# Antibody substitutions against a TUDOR domain-containing protein

The site on this target, Hypervirulence associated protein TUDOR domain-containing protein, poses a problem of mixed chemistry. Acidic and basic side chains lie among nonpolar ones on strands and an adjoining loop, so a binder must cover greasy surface without stranding polar groups away from water.

Target sequence: MSEEFKQGDKVEWKTSQGKTTGEVEKKLTSPTEIKGHHVAASKDHPEYLVKSEKTGKEAAHKPDALDKVEE

Starting antibody Fv, heavy and light variable domains: VH: EVQLVQSGAEVKKPGSSVKVSCKASGGSFRYSAISWVRQAPGQGLEWMGAIAVVFDATNYAQKFQGRVTITADESTSTAYMELSSLRSEDTAVYYCARLSLDSPPEYYWGQGTLVTVSS VL: NFMLTQPHSVSESPGKTVTISCTRSSGSITSSNVQWYQQRPGSAPTTVIYENSERPSGVPDRFSGSIDSSSNSASLTISGLKTEDEADYYCQSWDISEAEMIFGGGTKLTVL

Here is the predicted structure of the unmutated complex.
């Protein structure tokens, strides 16, 4: 997977309630495990923090779970 | 540079609560995980819990579940740990430790806060 | 949760090499990264190794970390020992299933 995202990119992803859209907030390169939020990011396998347009909530996703959307 | 400055030492009676603050500077507080770790006199390091600031999500060690509350305030770049129902066994130095989620995963430690529980 | 077992103390002479072990009781040592912290008396811990073998800026290359999956352990090796290396050393890993940070019991290094 070679796709890179930048802060501010419009993206869409799947949730338990269907597809949602939002914006890339930050590239994560360090793992963390907090209740309800599993982040397996590393320097070589980054994940992206995205902010939902509808709910304002953040989630971390691997690049292959995100699709860039046209503005 | 990352710095963590903790609130000053406290002397508490059994049954009371203590709230220790941990003010971060340098780096990004929002993209941090803040752990709280304590060390009783002459003893090793004991993890109490953590908060991932951006998610406003916490985990607590089972031993402290129900007695510890960890919070963060992005507007002041400050994390807090409150421990209730204090006992003499809670006498320890309490450390906050910060992991930046957007940089190499190394912890930076605060200077520690001595909490003494005695009657 | 699993436990991380370290020797209680180790000692060695200046200029020599010491290795501090950190053995995981259940599950694989390779399941999550191992960090090492140095704590001098009266001071907060500082990171000397992260991600099994990486050194933070400012940590001399005589500090090294390694993983041995066959013994299910991590090791901190300090070569060219100096008196300033006298400290307590802790290994640390994550219990991913419980989402908890696990510390070893600590090792007191004495440089004679």
């Amino acid at each position: 997977m070679s796709e890179e995202f930048k802060q501010g990119d419009k993206v869409e992803w799947k949730t338990s309630q269907g597809k949602t859209t939002g914006e890339v907030e930050k590239k994560l390169t360090s793992p963390t495990e907090i209740k309800g939020h599993h982040v397996a990011a590393s320097k070589d396998h980054p994940e992206y923090l995205v902010k939902s347009e509808k709910t304002g909530k953040e989630a971390a996703h691997k690049p292959d779970a995100l699709d860039k959307v046209e503005e | 540079e990352v710095q963590l400055v903790q609130s000053g030492a406290e002397v508490k009676k059994p049954g009371s609560s203590v709230k220790v603050s941990c003010k971060a500077s340098g780096g990004s507080f929002r993209y941090s995980a803040i752990s709280w770790v304590r060390q009783a006199p002459g003893q090793g390091l004991e993890w109490m819990g953590a908060i991932a600031v951006v998610f406003d999500a916490t985990n607590y060690a089972q031993k402290f579940q129900g007695r510890v509350t960890i919070t963060a305030d992005e507007s002041t770049s400050t994390a807090y740990m409150e421990l209730s129902s204090l006992r003499s066994e809670d006498t320890a130095v309490y450390y906050c430790a910060r992991l930046s989620l957007d940089s190499p995963p190394e912890y930076y430690w605060g200077q520690g806060t001595l909490v003494t529980v005695s009657s | 949760n699993f436990m991380l077992t370290q020797p209680h103390s180790v000692s060695e002479s200046p200029g020599k090499t010491v290795t501090i072990s950190c053995t995981r009781s259940s599950g694989s040592i390779t399941s999550s990264n191992v960090q090492w912290y140095q704590q001098r008396p009266g001071s907060a811990p500082t990171t000397v190794i992260y991600e099994n073998s990486e050194r933070p800026s400012g940590v001399p290359d005589r500090f090294s970390g390694s993983i041995d999956s066959s013994s299910n352990s991590a090791s901190l090796t300090i070569s060219g020992l100096k008196t300033e290396d006298e400290a307590d050393y802790y290994c640390q890993s994550w219990d991913i299933s419980e989402a908890e940070m696990i510390f070893g019991g600590g090792t007191k290094l004495t440089v004679l």

Every structure and effect reported here comes from computational prediction, not measurement. Residues are numbered sequentially along each chain, and each trial is compared with the working design, the best variant so far.

## Trial 1: heavy-chain Leu101Ile

With Leu101Ile installed in CDR-H3, the antibody is predicted to be an inferior binder. The substitution moves a branch closer to the backbone, but neither version docks reliably, so contacts cannot explain the result.

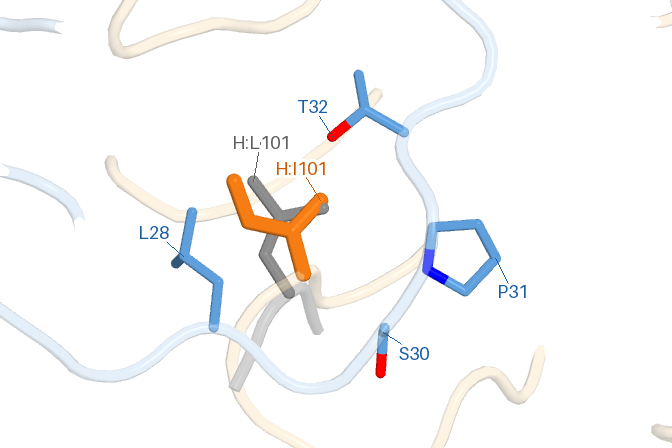
Heavy-chain Leu101Ile, with the old side chain gray, the new one orange, and target Leu28, Ser30, Pro31 and Thr32 blue. Dashes in these pictures mark polar contacts in a single prediction; the text follows the consensus of the predictions, so the two can differ.

## Trial 2: heavy-chain Tyr31Gly

Modeling suggests that Tyr31Gly loosens binding. CDR-H1 loses an aromatic ring and gains flexibility, though both complexes are too uncertain to show whether either change matters.

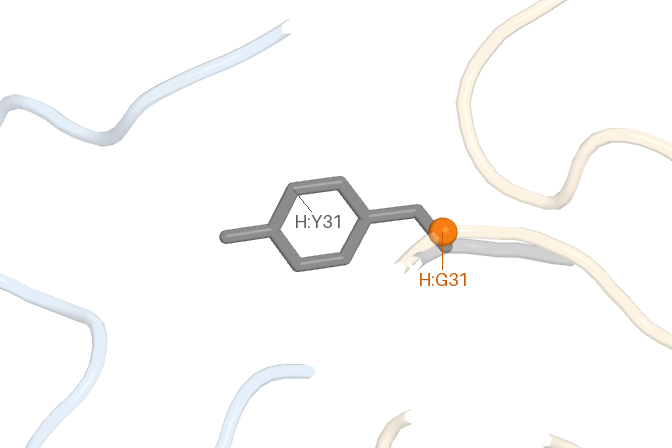
Heavy-chain Tyr31Gly, with the old binder laid onto the new pose and no target residue near enough to draw.

## Trial 3: heavy-chain Ser103Gly + light-chain Ala99Tyr

The heavy-chain Ser103Gly + light-chain Ala99Tyr mutant is expected to bind far more avidly than the working design. A well-defined complex now appears. In CDR-H3, the Gly103 backbone hydrogen-bonds to target Thr29 and Ser30, while in CDR-L3, Tyr99 rests against target Glu33 and Lys35.

Glycine may let its loop settle, and tyrosine offers a broad packing surface, but this trial cannot divide the credit. Both substitutions enter the working design.

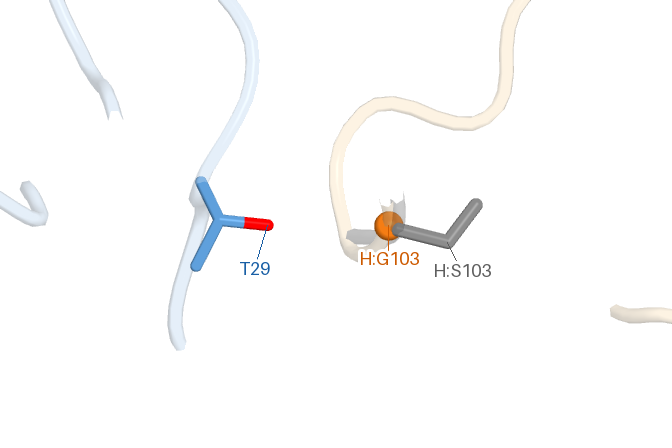
Heavy-chain Ser103Gly beside target Thr29.

## Trial 4: heavy-chain Leu99Lys

Leu99Lys in CDR-H3 increases predicted affinity. Leucine only grazes target Pro31, whereas lysine hydrogen-bonds to that residue's backbone and forms a salt bridge with target Glu33. An amine plausibly suits these oxygen atoms better than a hydrocarbon does.

Packing also shifts. Heavy-chain Phe55 replaces heavy-chain Leu101 against target Thr32, and light-chain Trp94 replaces light-chain Ile96 against target Glu33. Heavy-chain Ala57 meets target His37, while heavy-chain Ala52 leaves target Ile34. The lysine is carried forward.

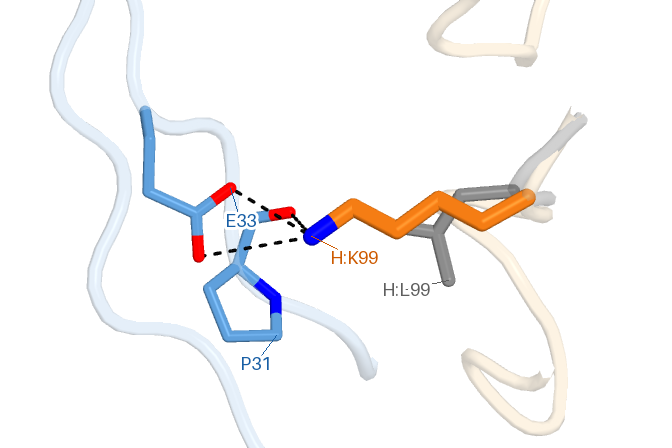
Heavy-chain Leu99Lys with target Pro31 and Glu33.

## Trial 5: light-chain Tyr99Ala

With Tyr99Ala installed, the antibody is expected to be a poorer binder. Tyrosine spans target Glu33, Ile34, Lys35 and His38, but alanine reaches only Lys35, and heavy-chain Phe55 loses target Thr32. This reversal isolates part of trial 3 and suggests that the tyrosine contributes in its own right, so it stays.

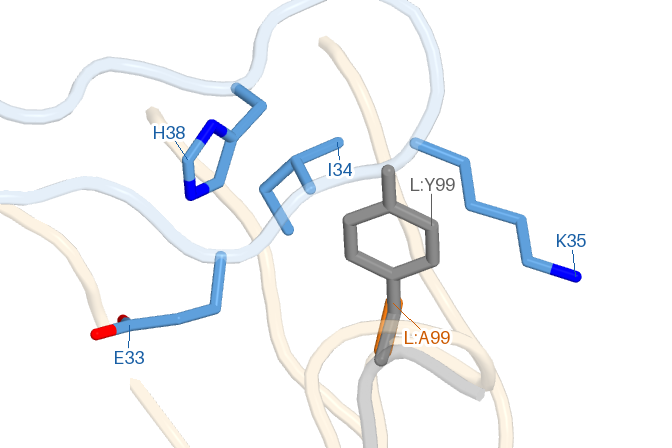
Light-chain Tyr99Ala with target Glu33, Ile34, Lys35 and His38.

## Trial 6: heavy-chain Ala57Val

The modeled complex suggests that Ala57Val in CDR-H2 weakens binding. Valine keeps alanine's contact with target His37 and adds target Ile34. The contacts do not explain the decline, although a branched side chain may fit awkwardly here.

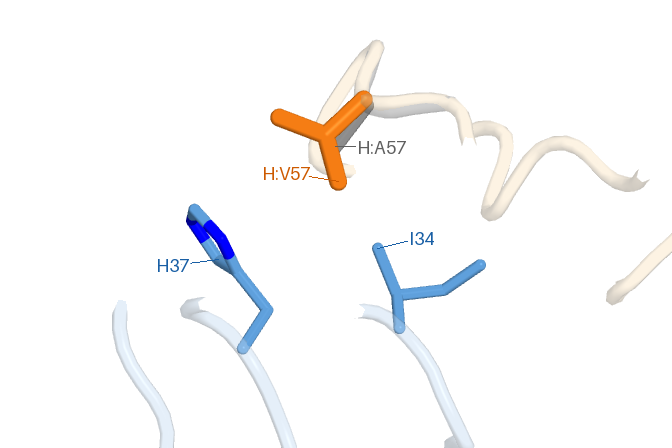
Heavy-chain Ala57Val with target Ile34 and His37.

## Trial 7: heavy-chain Tyr31Ser

The Tyr31Ser mutant is predicted to bind far less avidly. In the working design, this CDR-H1 tyrosine hydrogen-bonds to target Glu25 and lies against target Glu25, Lys26 and Leu49. With serine, the antibody has no dependable placement. Serine retains a hydroxyl but probably lacks the reach and nonpolar surface to engage these strand residues.

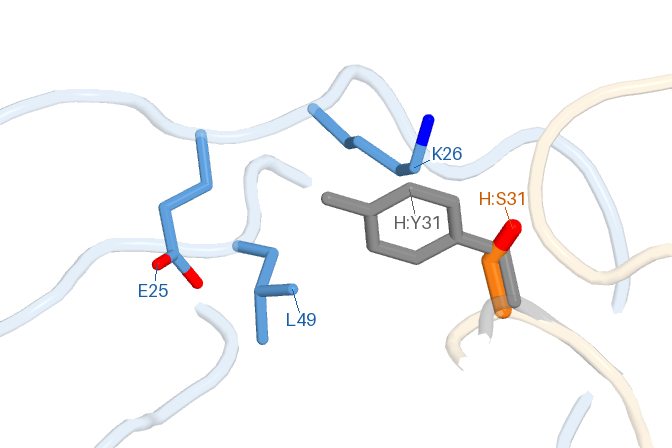
Heavy-chain Tyr31Ser with target Glu25, Lys26 and Leu49.

## Trial 8: heavy-chain Gly103Lys

Gly103Lys gives a computed affinity roughly matching that of the working design. The backbone at this CDR-H3 position keeps its hydrogen bond to target Ser30 but loses target Thr29, which the heavy-chain Asp102 backbone picks up. Heavy-chain Ser100 also loses its bond to target Ser30. The network seems able to rearrange, making glycine dispensable, but with no gain the working design stands.

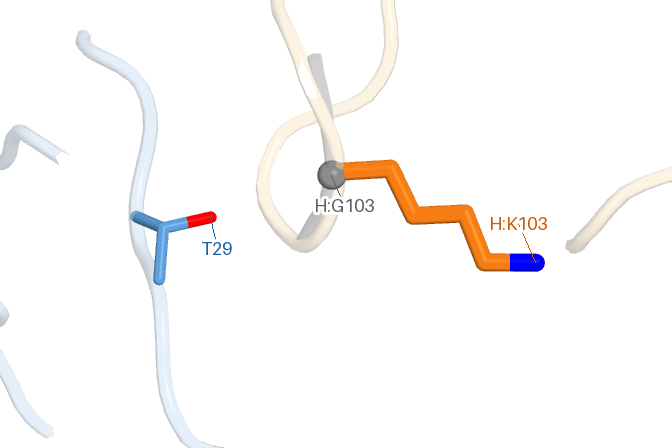
Heavy-chain Gly103Lys beside target Thr29.

## Trial 9: light-chain Ile96Ser

With Ile96Ser installed in CDR-L3, the prediction is for an essentially equivalent binder. Isoleucine has no persistent target contact, and serine merely brushes target Glu33. Heavy-chain Leu101 replaces heavy-chain Phe55 at target Thr32, the heavy-chain Lys99 salt bridge disappears, and light-chain Tyr99 leaves target Ile34. These shifts apparently cost little overall, and isoleucine is retained.

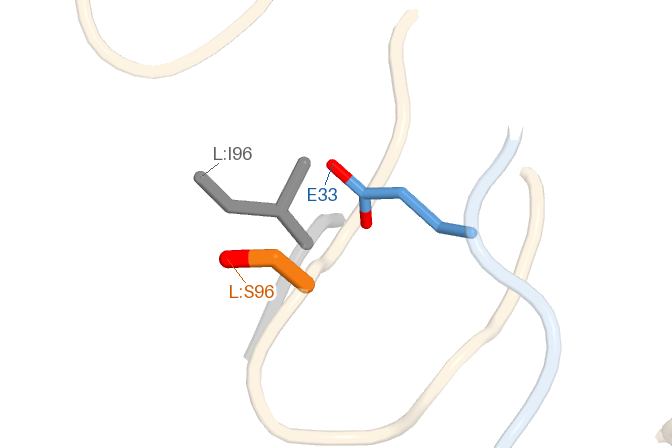
Light-chain Ile96Ser beside target Glu33.

## Trial 10: heavy-chain Tyr31Glu

Modeling suggests that Tyr31Glu greatly loosens binding. The tyrosine that engages target Glu25, Lys26 and Leu49 is gone, and no reliable complex emerges. Besides losing the ring, the antibody may suffer from bringing a negative charge toward target Glu25.

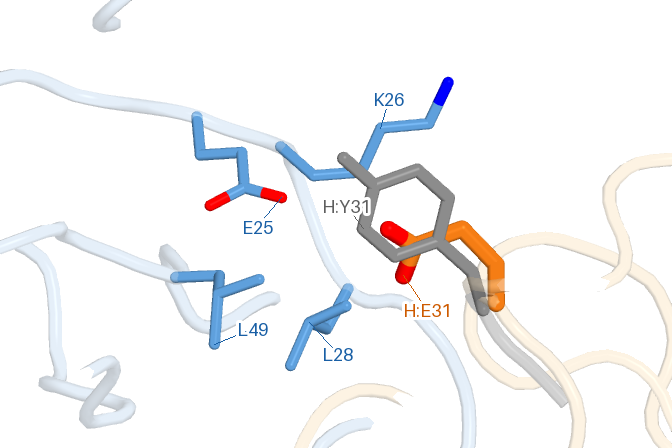
Heavy-chain Tyr31Glu laid onto the earlier design's pose, with target Glu25, Lys26, Leu28 and Leu49.

## Trial 11: heavy-chain Asp102Lys

The Asp102Lys mutant is expected to bind much less avidly. This CDR-H3 aspartate sits against target Lys26 and forms a salt bridge with it, whereas the lysine variant cannot be placed with confidence. Reversing the charge likely turns an attraction into a repulsion.

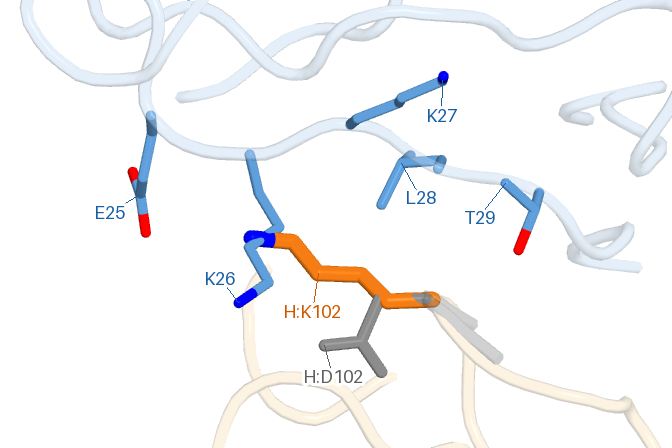
Heavy-chain Asp102Lys laid onto the earlier design's pose, with target Glu25 through Thr29.

## Trial 12: heavy-chain Lys99Arg

Lys99Arg sharply decreases predicted affinity. Yet arginine preserves both the hydrogen bond to the target Pro31 backbone and the salt bridge with target Glu33. Only the contact between heavy-chain Phe55 and target Thr32 is lost, which hardly explains so large a drop. The bulkier, flat guanidinium group may fit poorly where an amine fits well.

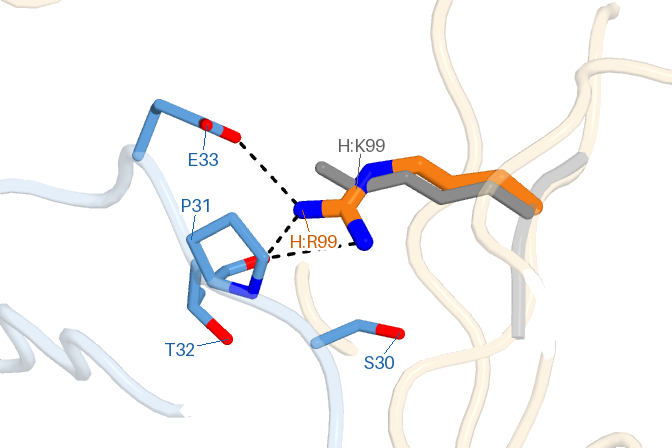
Heavy-chain Lys99Arg with target Ser30, Pro31, Thr32 and Glu33.

## Trial 13: light-chain Tyr99Glu

With Tyr99Glu installed, the antibody is predicted to be a far inferior binder. Of tyrosine's target partners, Glu33, Ile34, Lys35 and His38, glutamate keeps only Lys35. Heavy-chain Ala52 and Ala57 gain contact with target Ile34, while heavy-chain Phe55 leaves target Thr32. Alanine gives up the same packing at a smaller cost, so repulsion from target Glu33 may add to the penalty.

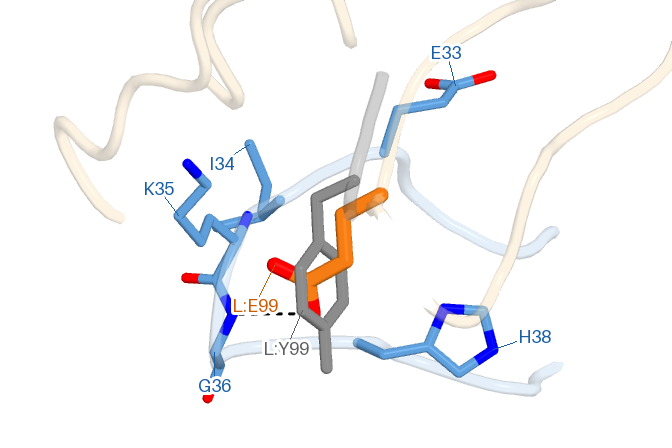
Light-chain Tyr99Glu with target Glu33, Ile34, Lys35 and His38.

## Trial 14: heavy-chain Tyr31Phe + Asp102Glu

The modeled complex suggests that Tyr31Phe + Asp102Glu loosens binding greatly. Phenylalanine still lies against target Lys26 and Leu49 but loses the hydrogen bond and packing with target Glu25. Glutamate keeps aspartate's packing and salt bridge with target Lys26 and adds a backbone hydrogen bond to target Thr29. The missing hydroxyl, the longer acid or both could be responsible, since neither substitution is tested alone.

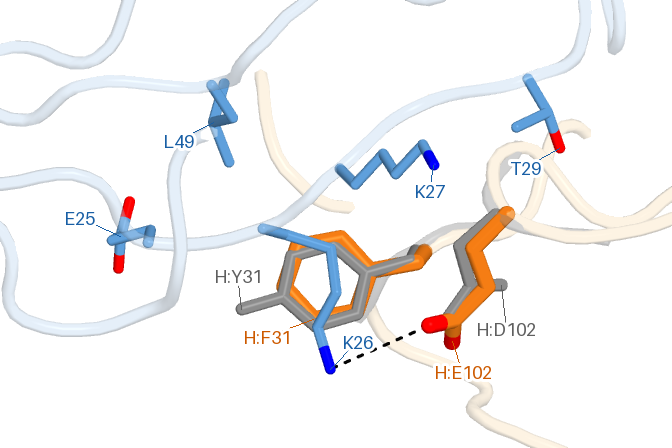
Heavy-chain Tyr31Phe + Asp102Glu with target Glu25, Lys26, Lys27, Thr29 and Leu49.

## Trial 15: light-chain Glu98Val + Tyr99Lys

The Glu98Val + Tyr99Lys mutant is predicted to bind less avidly. Neither residue at light-chain position 98 holds a lasting target contact, and lysine at 99 keeps only target Glu33 from tyrosine's footprint. In the heavy chain, Lys99 loses its salt bridge, Ala57 leaves target His37, Ala52 meets target Ile34, and Leu101 replaces Phe55 at target Thr32. Losing the ring is a plausible cause, though the valine's effect cannot be separated.

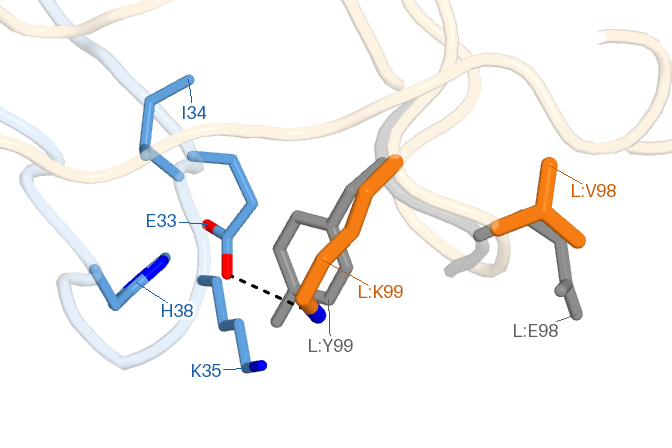
Light-chain Glu98Val + Tyr99Lys with target Glu33, Ile34, Lys35 and His38.

## Trial 16: heavy-chain Gly103Tyr

Gly103Tyr lowers computed affinity. Tyrosine keeps the backbone hydrogen bonds to target Thr29 and Ser30 and adds packing against target Lys43. Heavy-chain Asp102 gains a backbone bond to target Ser30, while heavy-chain Phe55 loses target Thr32. These contacts offer no clear explanation. Since lysine is tolerated here, the ring's rigid bulk may be the difficulty.

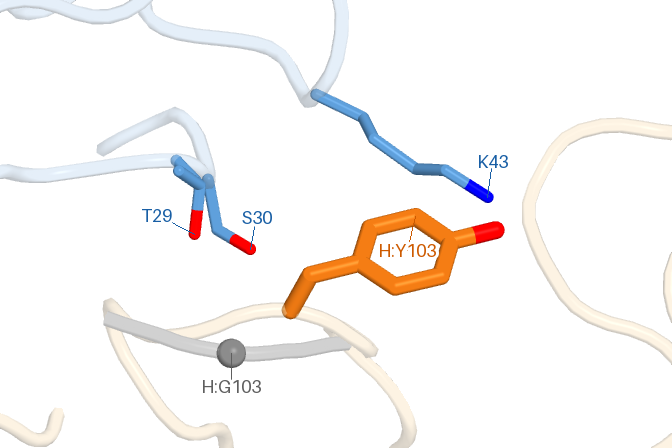
Heavy-chain Gly103Tyr with target Thr29, Ser30 and Lys43.

## Trial 17: heavy-chain Tyr31Val

With Tyr31Val installed, the antibody is expected to be a weaker binder. Valine touches target Lys26 but misses target Glu25 and Leu49. Heavy-chain Phe55 also loses packing against target Thr32 and Glu58, as does heavy-chain Asp102 against target Lys26. The penalty is milder than with serine or glutamate, perhaps because valine preserves some nonpolar contact.

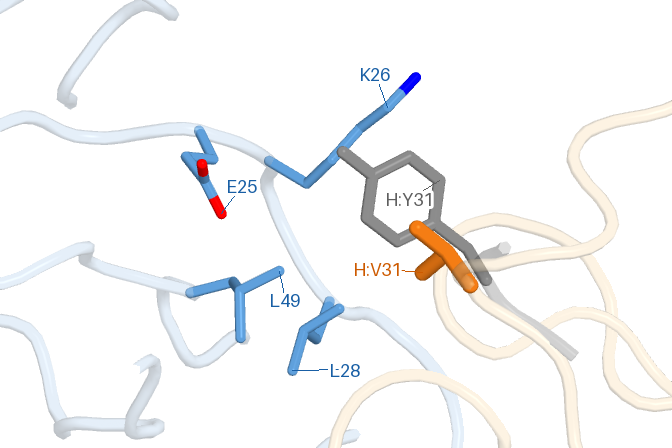
Heavy-chain Tyr31Val with target Glu25, Lys26, Leu28 and Leu49.

## Trial 18: heavy-chain Ser100Ala

The modeled complex suggests that Ser100Ala in CDR-H3 tightens binding. Both residues hydrogen-bond to target Ser30 through their backbone, so contacts do not account for the gain. Alanine may favor the bound loop shape or avoid burying a hydroxyl. The substitution is kept.

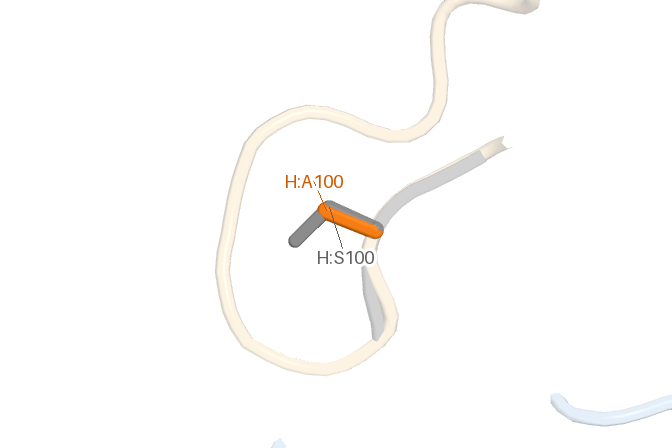
Heavy-chain Ser100Ala, with no target residue near enough to draw.

## What this target wants from a binder

The best variant in the series carries heavy-chain Leu99Lys + Ser100Ala + Ser103Gly and light-chain Ala99Tyr. It is predicted to bind far better than the starting antibody, with a confidently modeled interface.

Its sequence: VH: EVQLVQSGAEVKKPGSSVKVSCKASGGSFRYSAISWVRQAPGQGLEWMGAIAVVFDATNYAQKFQGRVTITADESTSTAYMELSSLRSEDTAVYYCARKALDGPPEYYWGQGTLVTVSS VL: NFMLTQPHSVSESPGKTVTISCTRSSGSITSSNVQWYQQRPGSAPTTVIYENSERPSGVPDRFSGSIDSSSNSASLTISGLKTEDEADYYCQSWDISEYEMIFGGGTKLTVL

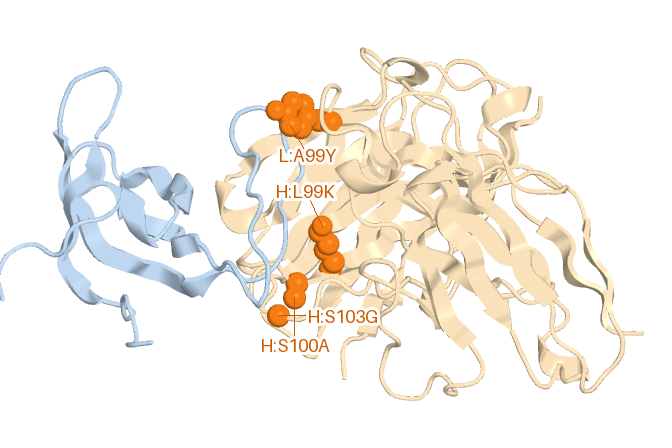
The whole final complex, with the target pale blue, the binder pale orange and side chains that differ from the start as orange spheres.

Along the target's strands, the predictions favor tyrosine at heavy-chain 31, combining ring packing with a hydrogen bond to target Glu25, and aspartate at heavy-chain 102, opposite target Lys26. Along the target's loop, they favor lysine at heavy-chain 99 for target Pro31 and Glu33, and tyrosine at light-chain 99 across target Ile34, Lys35 and His38. Heavy-chain residues 100, 101 and 103 hold the target's Thr29 and Ser30 segment through backbone hydrogen bonds, with alanine preferred at 100 and glycine or lysine acceptable at 103.

Other modeled contacts go untested by substitution. Heavy-chain Arg30 pairs with target Glu25 and Glu58, heavy-chain Val54 and Phe55 cover the surface around target Leu49, heavy-chain Asn59 bonds to the target loop's backbone, and light-chain Trp94 rests on target Glu33.

The predictions argue against replacing either tyrosine with a small or acidic residue, reversing the charge at heavy-chain 102, or placing valine at heavy-chain 57 or tyrosine at heavy-chain 103. Even arginine for lysine at heavy-chain 99 fares badly, which suggests that this site selects for side-chain shape as well as charge.